Side-chain variants of a minibinder against an MPN domain-containing protein

The target is an MPN domain-containing protein from Gammaproteobacteria.

Target sequence: MTTDERLLIERARRLLSTAVCRGRMLTSPDEVRDFLLFTLALREQEVFGVLLLDNRNRVLLWRELFYGTLNQTAVYPREVVKLALQHNAAAVILVHNHPSGHPDASEADIALTRRLKQALALIDVRIPDHFIVAGDHTVSMAERGQL

Starting binder sequence: RKLMFARFSVIFMKFLLKFKDQLDPEEGREVVKIAEEMKSELEKITEVKDPRFLELKAEGIRLVEEIEQ

Predicted complex (target, then binder):
Amino acid sequence: MTTDERLLIERARRLLSTAVCRGRMLTSPDEVRDFLLFTLALREQEVFGVLLLDNRNRVLLWRELFYGTLNQTAVYPREVVKLALQHNAAAVILVHNHPSGHPDASEADIALTRRLKQALALIDVRIPDHFIVAGDHTVSMAERGQL
Amino acid sequence: RKLMFARFSVIFMKFLLKFKDQLDPEEGREVVKIAEEMKSELEKITEVKDPRFLELKAEGIRLVEEIEQ
């Protein structure tokens, strides 16, 4: 990808992120996967974020929470809990990318997911999936039996 | 990679079509300008023969024309 192509995508990403936060722009699973790919595929460091969903699985909010190499102590459950309560979320989808393009969840990814599921279960908030953005793919940990 | 640029261009253009009427005039002009620039960059790529890329390029060009009405 040339410098000009990268700059165009970066400008587009910033505008789209602002628009998504203003409304219910993500109304299908394919749109969610496309948005996550568009937002995270070209990031040079690991980013962990969450999609907050209402009780009809409509996206309320996308929020990036942590930057840098993930481990099970990198993301504080209280920050996810605060955000879920603040926006009356019924569910939270976890998302992070692998800048290397490797599609597989690490042991740290699995441990973090389990820990967050336990924390959010206490306040009756579901975690239906954790997506990994790697290369030009979105990988579902739920589909791989890793939730 | 030219395939990823084409894919991201089409993703952006599909979202723009869905949400263009919700943007204020300044935002609307900026996003349309970006879409037009993406079309121009796609048109410059003539050497890639991958069928996946060719479909995305054609779709991106069609989407920009739809955005312009």

All structures and binding outcomes are predictions from modeled complexes of target and binder, not measurements.

Trial 1 mutates binder Arg1 to Trp, and the variant is predicted to bind worse than the starting design. In the binder's N-terminal loop, Arg1 only grazes target Met1, whereas Trp rests against target Met1 and Leu42. Binder Met4 also gains contact with target Asp136. The added contacts do not explain the loss, and Arg1 is retained.

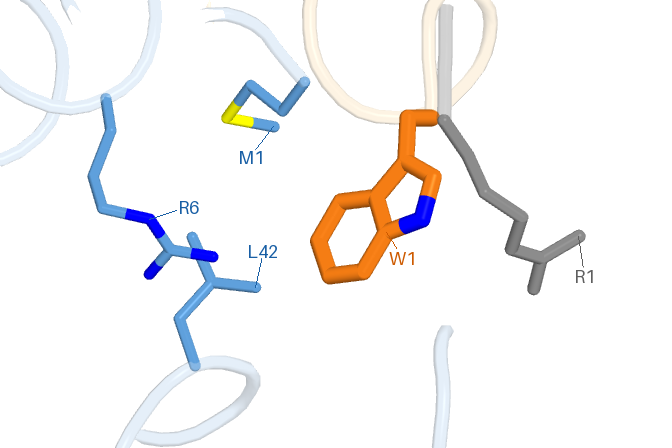
Binder Arg1 to Trp, with the old side chain in gray, the new one in orange and target Met1, Arg6 and Leu42 in blue. Only one of the repeated predictions is pictured each time, with dashes for its possible hydrogen bonds; some don't hold up in repeat predictions, and the text doesn't count them.

Trial 2 changes binder Leu23 to Arg, which according to the model likely has no effect on binding. This loop residue has only marginal contact with target Arg22, and the new Arg finds no stable partner, suggesting that the position contributes little. The mutation is not kept.

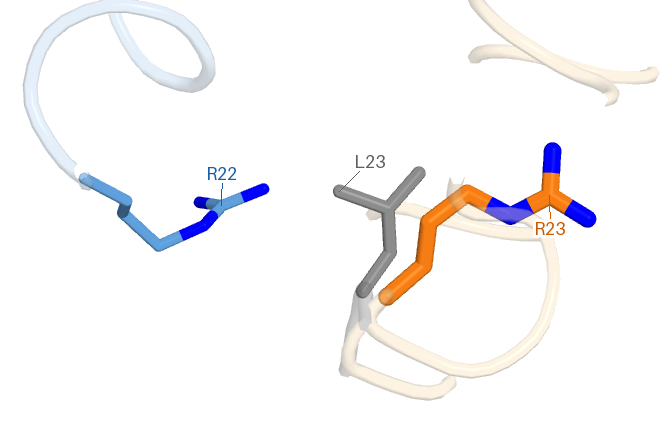
Binder Leu23 to Arg, with target Arg22.

Trial 3 combines binder Ser9 to Asn with Phe12 to Trp, and the pair likely disfavors complex formation. Both lie in the first helix. Asn9 loses a slight contact with target Ile9, while Trp12 keeps target Ala12 and Phe38 and extends to Leu15 and Leu16. Nearby, binder Phe8 loses target Leu37. The larger ring may shift the helix, or Asn may weaken it, but neither mutation is isolated. Both are dropped.

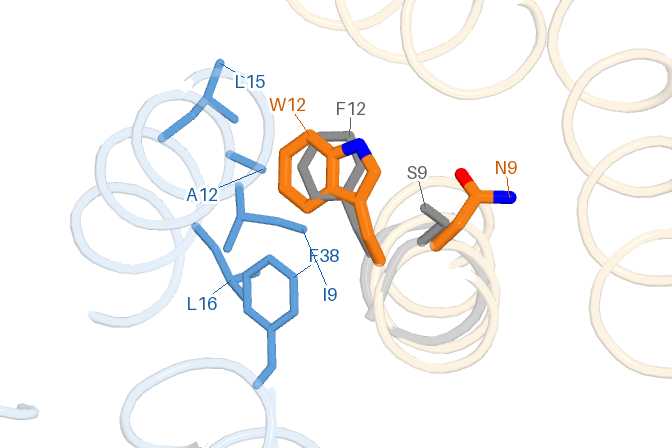
Binder Ser9 to Asn and Phe12 to Trp, with target Ile9, Ala12, Leu15, Leu16 and Phe38.

In trial 4, modeling binder Phe8 to Leu suggests better binding to the target. From the first helix, Leu keeps the ring's contacts with target Ile9, Leu37, Phe38 and Leu42, giving up Ala41. Binder Met4 now reaches target Met1, Ala41 and Asp136. A smaller hydrophobic side chain that suits a helix may let this segment settle more comfortably into the nonpolar patch. This variant becomes the best design so far.

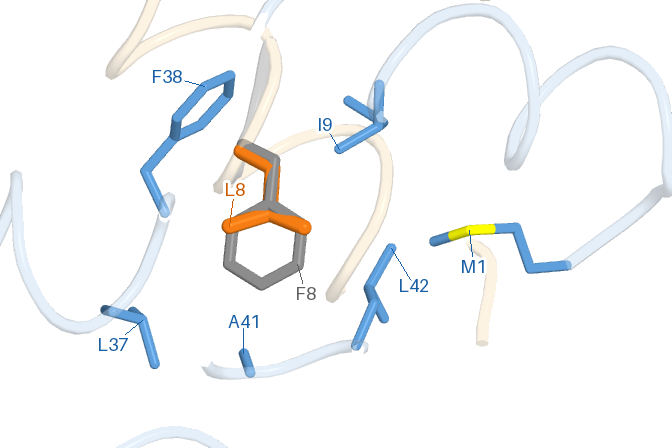
Binder Phe8 to Leu, with target Met1, Ile9, Leu37, Phe38, Ala41 and Leu42.

Trial 5, binder Ile34 to Leu, gives about the same predicted affinity as the best design so far. Either isomer sits against target Leu8, Arg11 and Ala12 from the binder's second helix, so this surface appears indifferent to where the side chain branches. Ile34 stays.

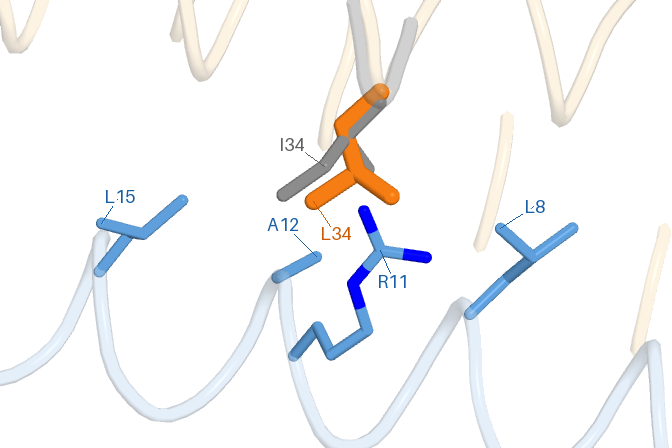
Binder Ile34 to Leu, with target Leu8, Arg11, Ala12 and Leu15.

Trial 6 mutates binder Leu8 to Pro, and the modeled interface binds worse. Pro still meets target Ile9, Phe38 and Leu42 but loses Leu37, and binder Met4 loses target Met1, Ala41 and Asp136. Proline lacks the backbone amide hydrogen needed for helical hydrogen bonding, so it probably distorts this segment as well as covering less of the patch. The binder keeps Leu8.

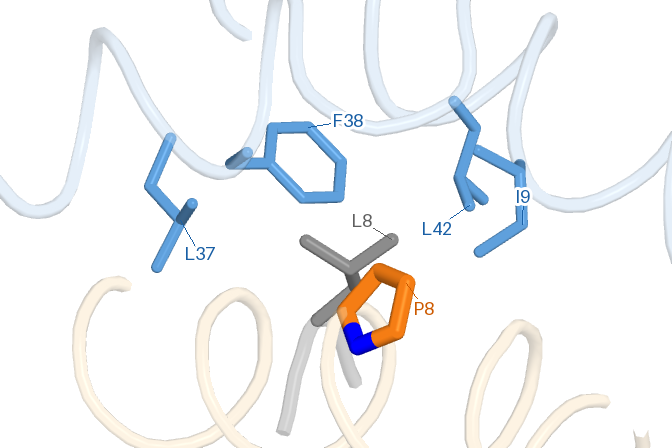
Binder Leu8 to Pro, with target Ile9, Leu37, Phe38 and Leu42.

Trial 7 changes binder Arg1 to Ser, and the model indicates that this likely enhances binding. Both residues merely brush target Met1, so the contacts do not explain the gain. Together with the Trp result, it suggests that a small polar residue suits this terminus better than a bulky one. Ser1 joins Leu8 in the best design so far.

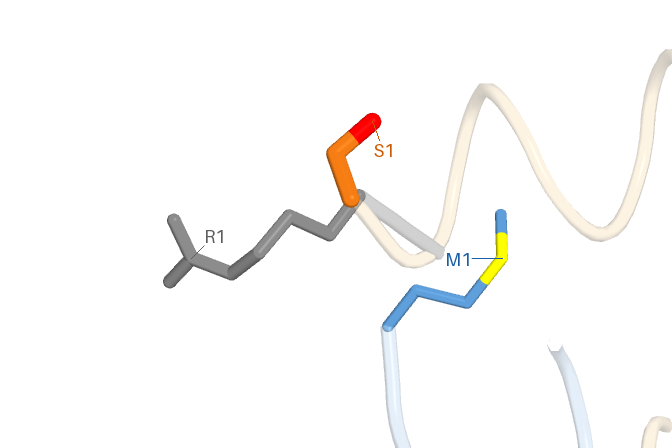
Binder Arg1 to Ser, with target Met1.

In trial 8, binder Phe19 to Tyr likely leaves complex formation unaffected. The ring, late in the first helix, stays against target Met25 and adds contact with Glu31. Its new hydroxyl allows hydrogen bonds to target Thr27, Glu31 and the Leu26 backbone. These may only repay the cost of removing water from the polar groups. The variant is not adopted.

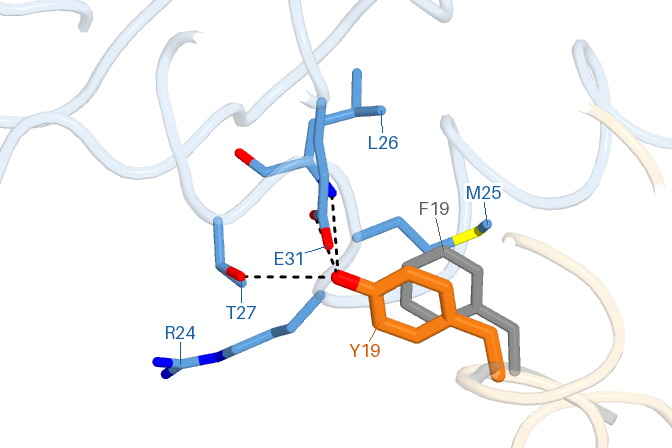
Binder Phe19 to Tyr, with target Arg24, Met25, Leu26, Thr27 and Glu31.

Trial 9 pairs binder Lys2 to Ala with Phe15 to Pro, and the calculation suggests poorer binding. Ala2 forfeits a salt bridge to target Glu5. Phe15 spans target Leu16, Leu26, Glu31, Asp34 and Phe35, whereas Pro scarcely reaches Leu16. Replacing a well-seated ring with a helix breaker inside the first helix is a plausible cause, although the lost salt bridge may also contribute. Neither mutation is kept.

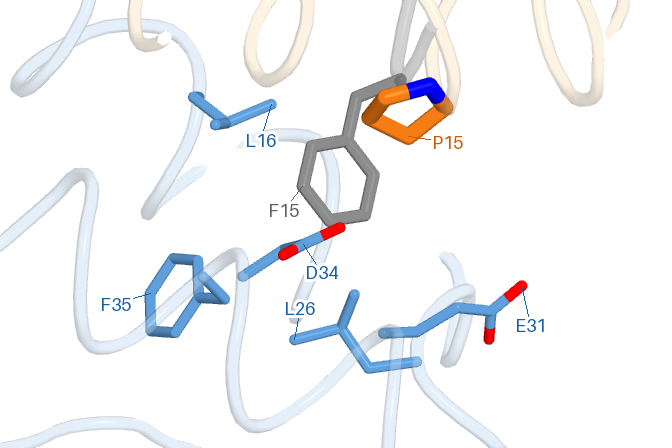
Binder Phe15 to Pro, with target Leu16, Leu26, Glu31, Asp34 and Phe35.

Trial 10, binder Phe19 to Tyr with Val31 to Met, yields a gain in predicted affinity. Tyr19 again hydrogen bonds to target Thr27, Glu31 and the Leu26 backbone. In the second helix, Met31 contacts target Leu15, as Val does. Since Tyr19 alone is neutral, Met31 appears to make the difference, by itself or together with Tyr19, perhaps because its longer, flexible chain fits that leucine better. Both mutations enter the best design so far.

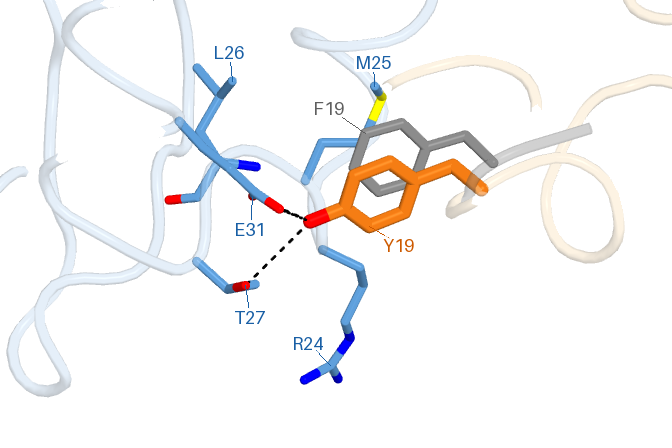
Binder Phe19 to Tyr, shown with target Arg24, Met25, Leu26, Thr27 and Glu31.

Trial 11 mutates binder Phe15 to Met and Lys33 to Glu, and the variant is expected to bind no differently. Met15 preserves the ring's contacts except target Met25, suggesting that a flexible hydrophobic chain can substitute. Glu33 removes a positive charge near target Arg11, but binder Glu30 loses its salt bridge to that arginine, so the effects may cancel. Neither is carried forward.

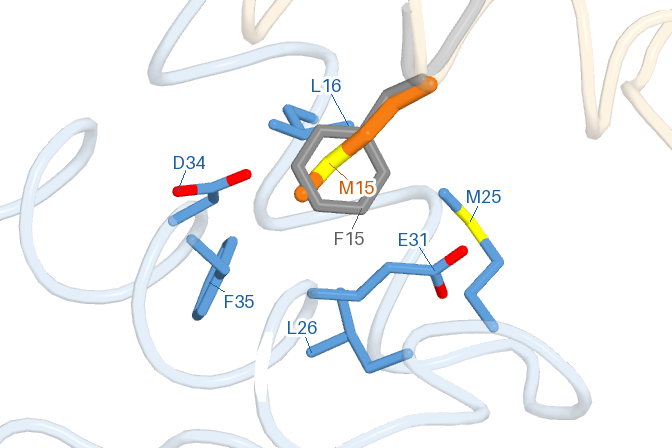
Binder Phe15 to Met, with target Leu16, Met25, Leu26, Glu31, Asp34 and Phe35.

Trial 12 shortens binder Met38 to Ala, which in the model likely has no effect on binding. This second-helix position loses most of its contact with target Leu8, while binder Glu27 gains contact with target Leu15. The methionine's contribution seems either small or easily offset. Met38 remains.

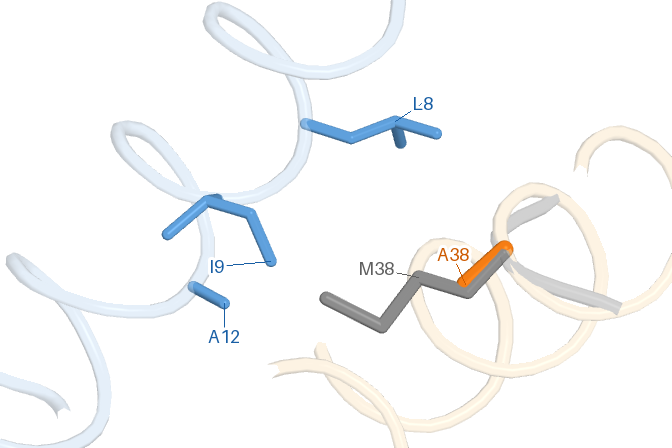
Binder Met38 to Ala, with target Leu8, Ile9 and Ala12.

In trial 13, binder Ile34 to Tyr with Glu37 to Asp likely leaves complex formation unchanged. Tyr34 keeps target Arg11 and Ala12 and spreads onto Leu8 and Leu15. The shorter Asp37 still meets target Leu8 but loses the salt bridge to Arg11, as does binder Glu30. Broader nonpolar contact may balance weaker charge pairing. Both mutations are set aside.

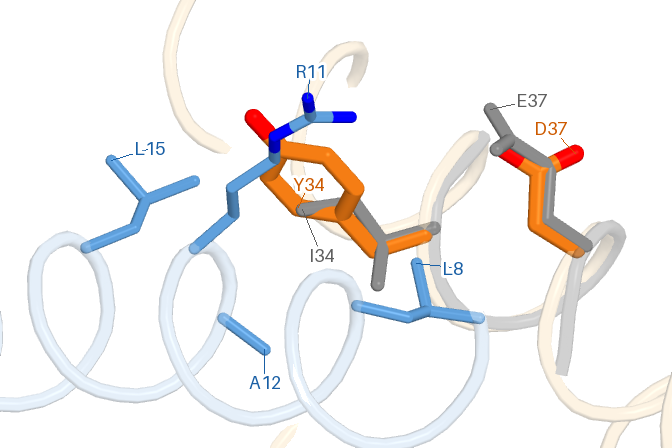
Binder Ile34 to Tyr and Glu37 to Asp, with target Leu8, Arg11, Ala12 and Leu15.

In trial 14, modeling binder Arg7 to Lys suggests unchanged binding. Both side chains lie along target Leu37 and form a salt bridge with Asp136, and Lys adds a hydrogen bond to the Asp136 backbone. Either long, positive residue appears to serve this first-helix position. Arg7 is retained.

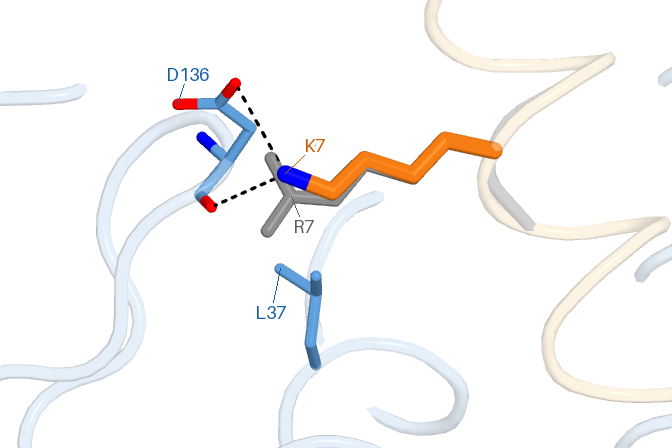
Binder Arg7 to Lys, with target Leu37 and Asp136.

Trial 15, binder Gln22 to Met with Glu30 to Leu, leaves predicted affinity about level. At the end of the first helix, Met22 makes fuller contact with target Arg24 than Gln does. Leu30 stays against target Leu15 but cannot keep the salt bridge to Arg11, which may offset the added contact. The best design so far is unchanged.

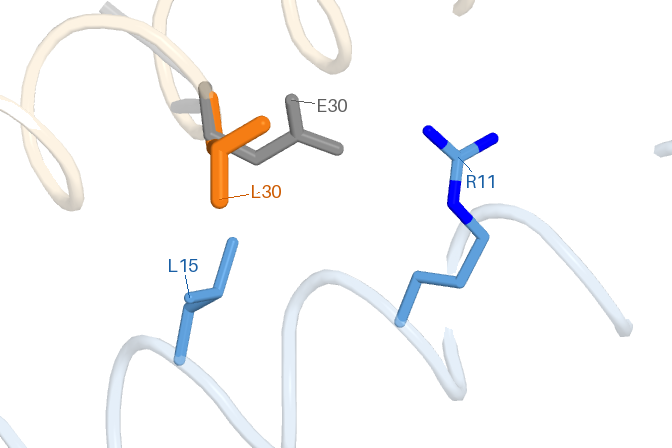
Binder Glu30 to Leu, with target Arg11 and Leu15.

Trial 16 mutates binder Met4 to Leu and Lys33 to Glu, and the modeled interface binds no differently. Early in the first helix, Leu4 keeps target Met1 and Asp136 and adds Leu42, consistent with either hydrophobic residue fitting. As in trial 11, relief of the like charge near target Arg11 comes with loss of binder Glu30's salt bridge. Neither mutation is adopted.

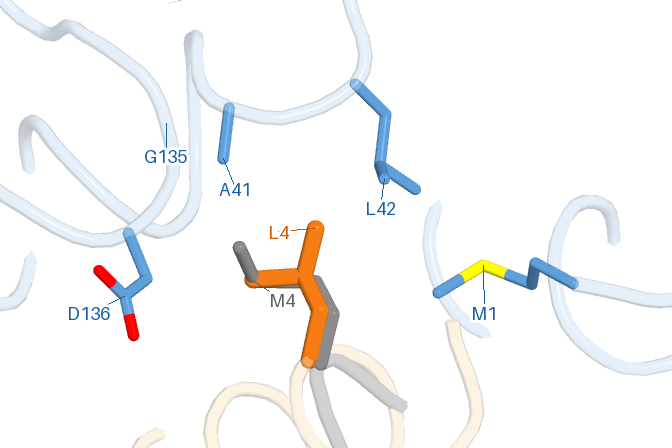
Binder Met4 to Leu, with target Met1, Ala41, Leu42, Gly135 and Asp136.

Trial 17 changes binder Gln22 to Glu and Gly28 to Leu, which the model indicates likely has no effect on binding. Glu22 turns a glancing contact with target Arg24 into a salt bridge, while position 28 in the second helix has no lasting target contact either way. A charge pair with a target loop may add little if water competes for it. Both mutations are dropped.

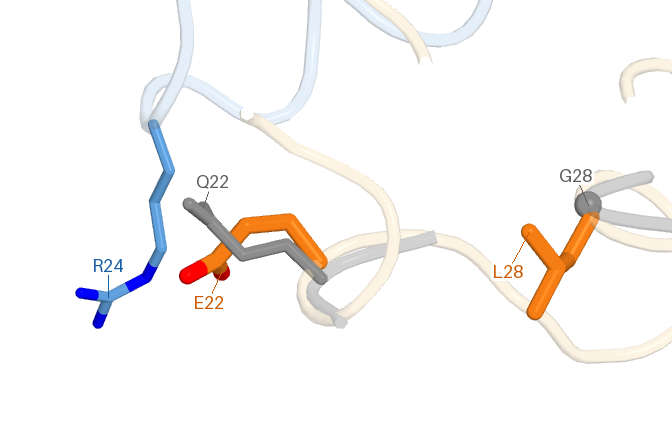
Binder Gln22 to Glu and Gly28 to Leu, with target Arg24.

In trial 18, binder Lys2 to Arg with Glu37 to Asn likely leaves complex formation unaffected. Arg2 preserves the salt bridge to target Glu5. Neutral Asn37 keeps contact with target Leu8, but the salt bridges from binder positions 30 and 37 to target Arg11 disappear, suggesting that they are dispensable in this variant. Neither mutation is kept.

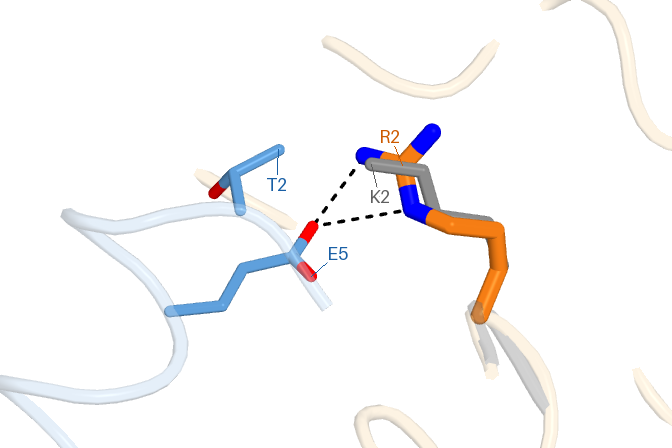
Binder Lys2 to Arg, with target Thr2 and Glu5.

The best design overall comes from trial 10 and carries Arg1 to Ser, Phe8 to Leu, Phe19 to Tyr and Val31 to Met. It is predicted to bind far better than the starting design, and its interface is modeled with confidence.

Final binder sequence: SKLMFARLSVIFMKFLLKYKDQLDPEEGREMVKIAEEMKSELEKITEVKDPRFLELKAEGIRLVEEIEQ

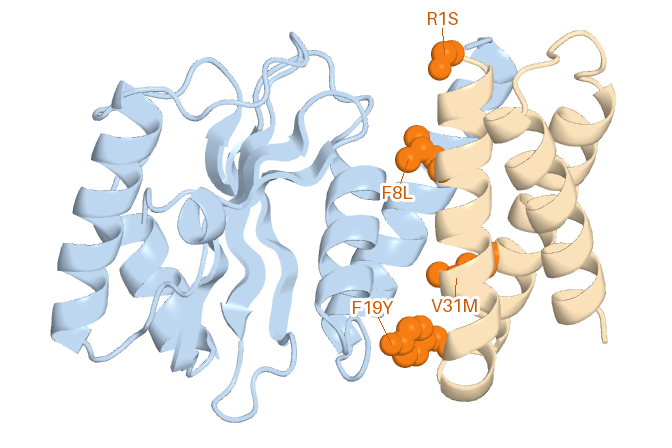
The whole final complex, with the target in pale blue, the binder in pale orange and side chains that differ from the start as orange spheres.

Against this target, the predictions favor a hydrophobic face on the binder's first helix. Leu8, Ile11 and Phe12 gather around target Phe38, with Leu preferred to Phe at position 8. Binder position 15 suits a large nonpolar residue, Phe or apparently Met, against target Leu16, Leu26 and Phe35. Small, polar Ser is favored at position 1. Binder Tyr19, hydrogen bonded around target Thr27, is favored in combination with binder Met31 against target Leu15, and either Ile or Leu serves at position 34.

Positive residues at binder positions 2, 7 and 18 complement target Glu5, Asp136 and Glu31, respectively, while variants that alter charge pairing with target Arg11 or Arg24 bring no predicted gain. The predictions disfavor proline within the first helix, Trp at position 1 and the combination of Asn9 with Trp12. Added bulk or extra contacts alone do not reliably improve predicted binding.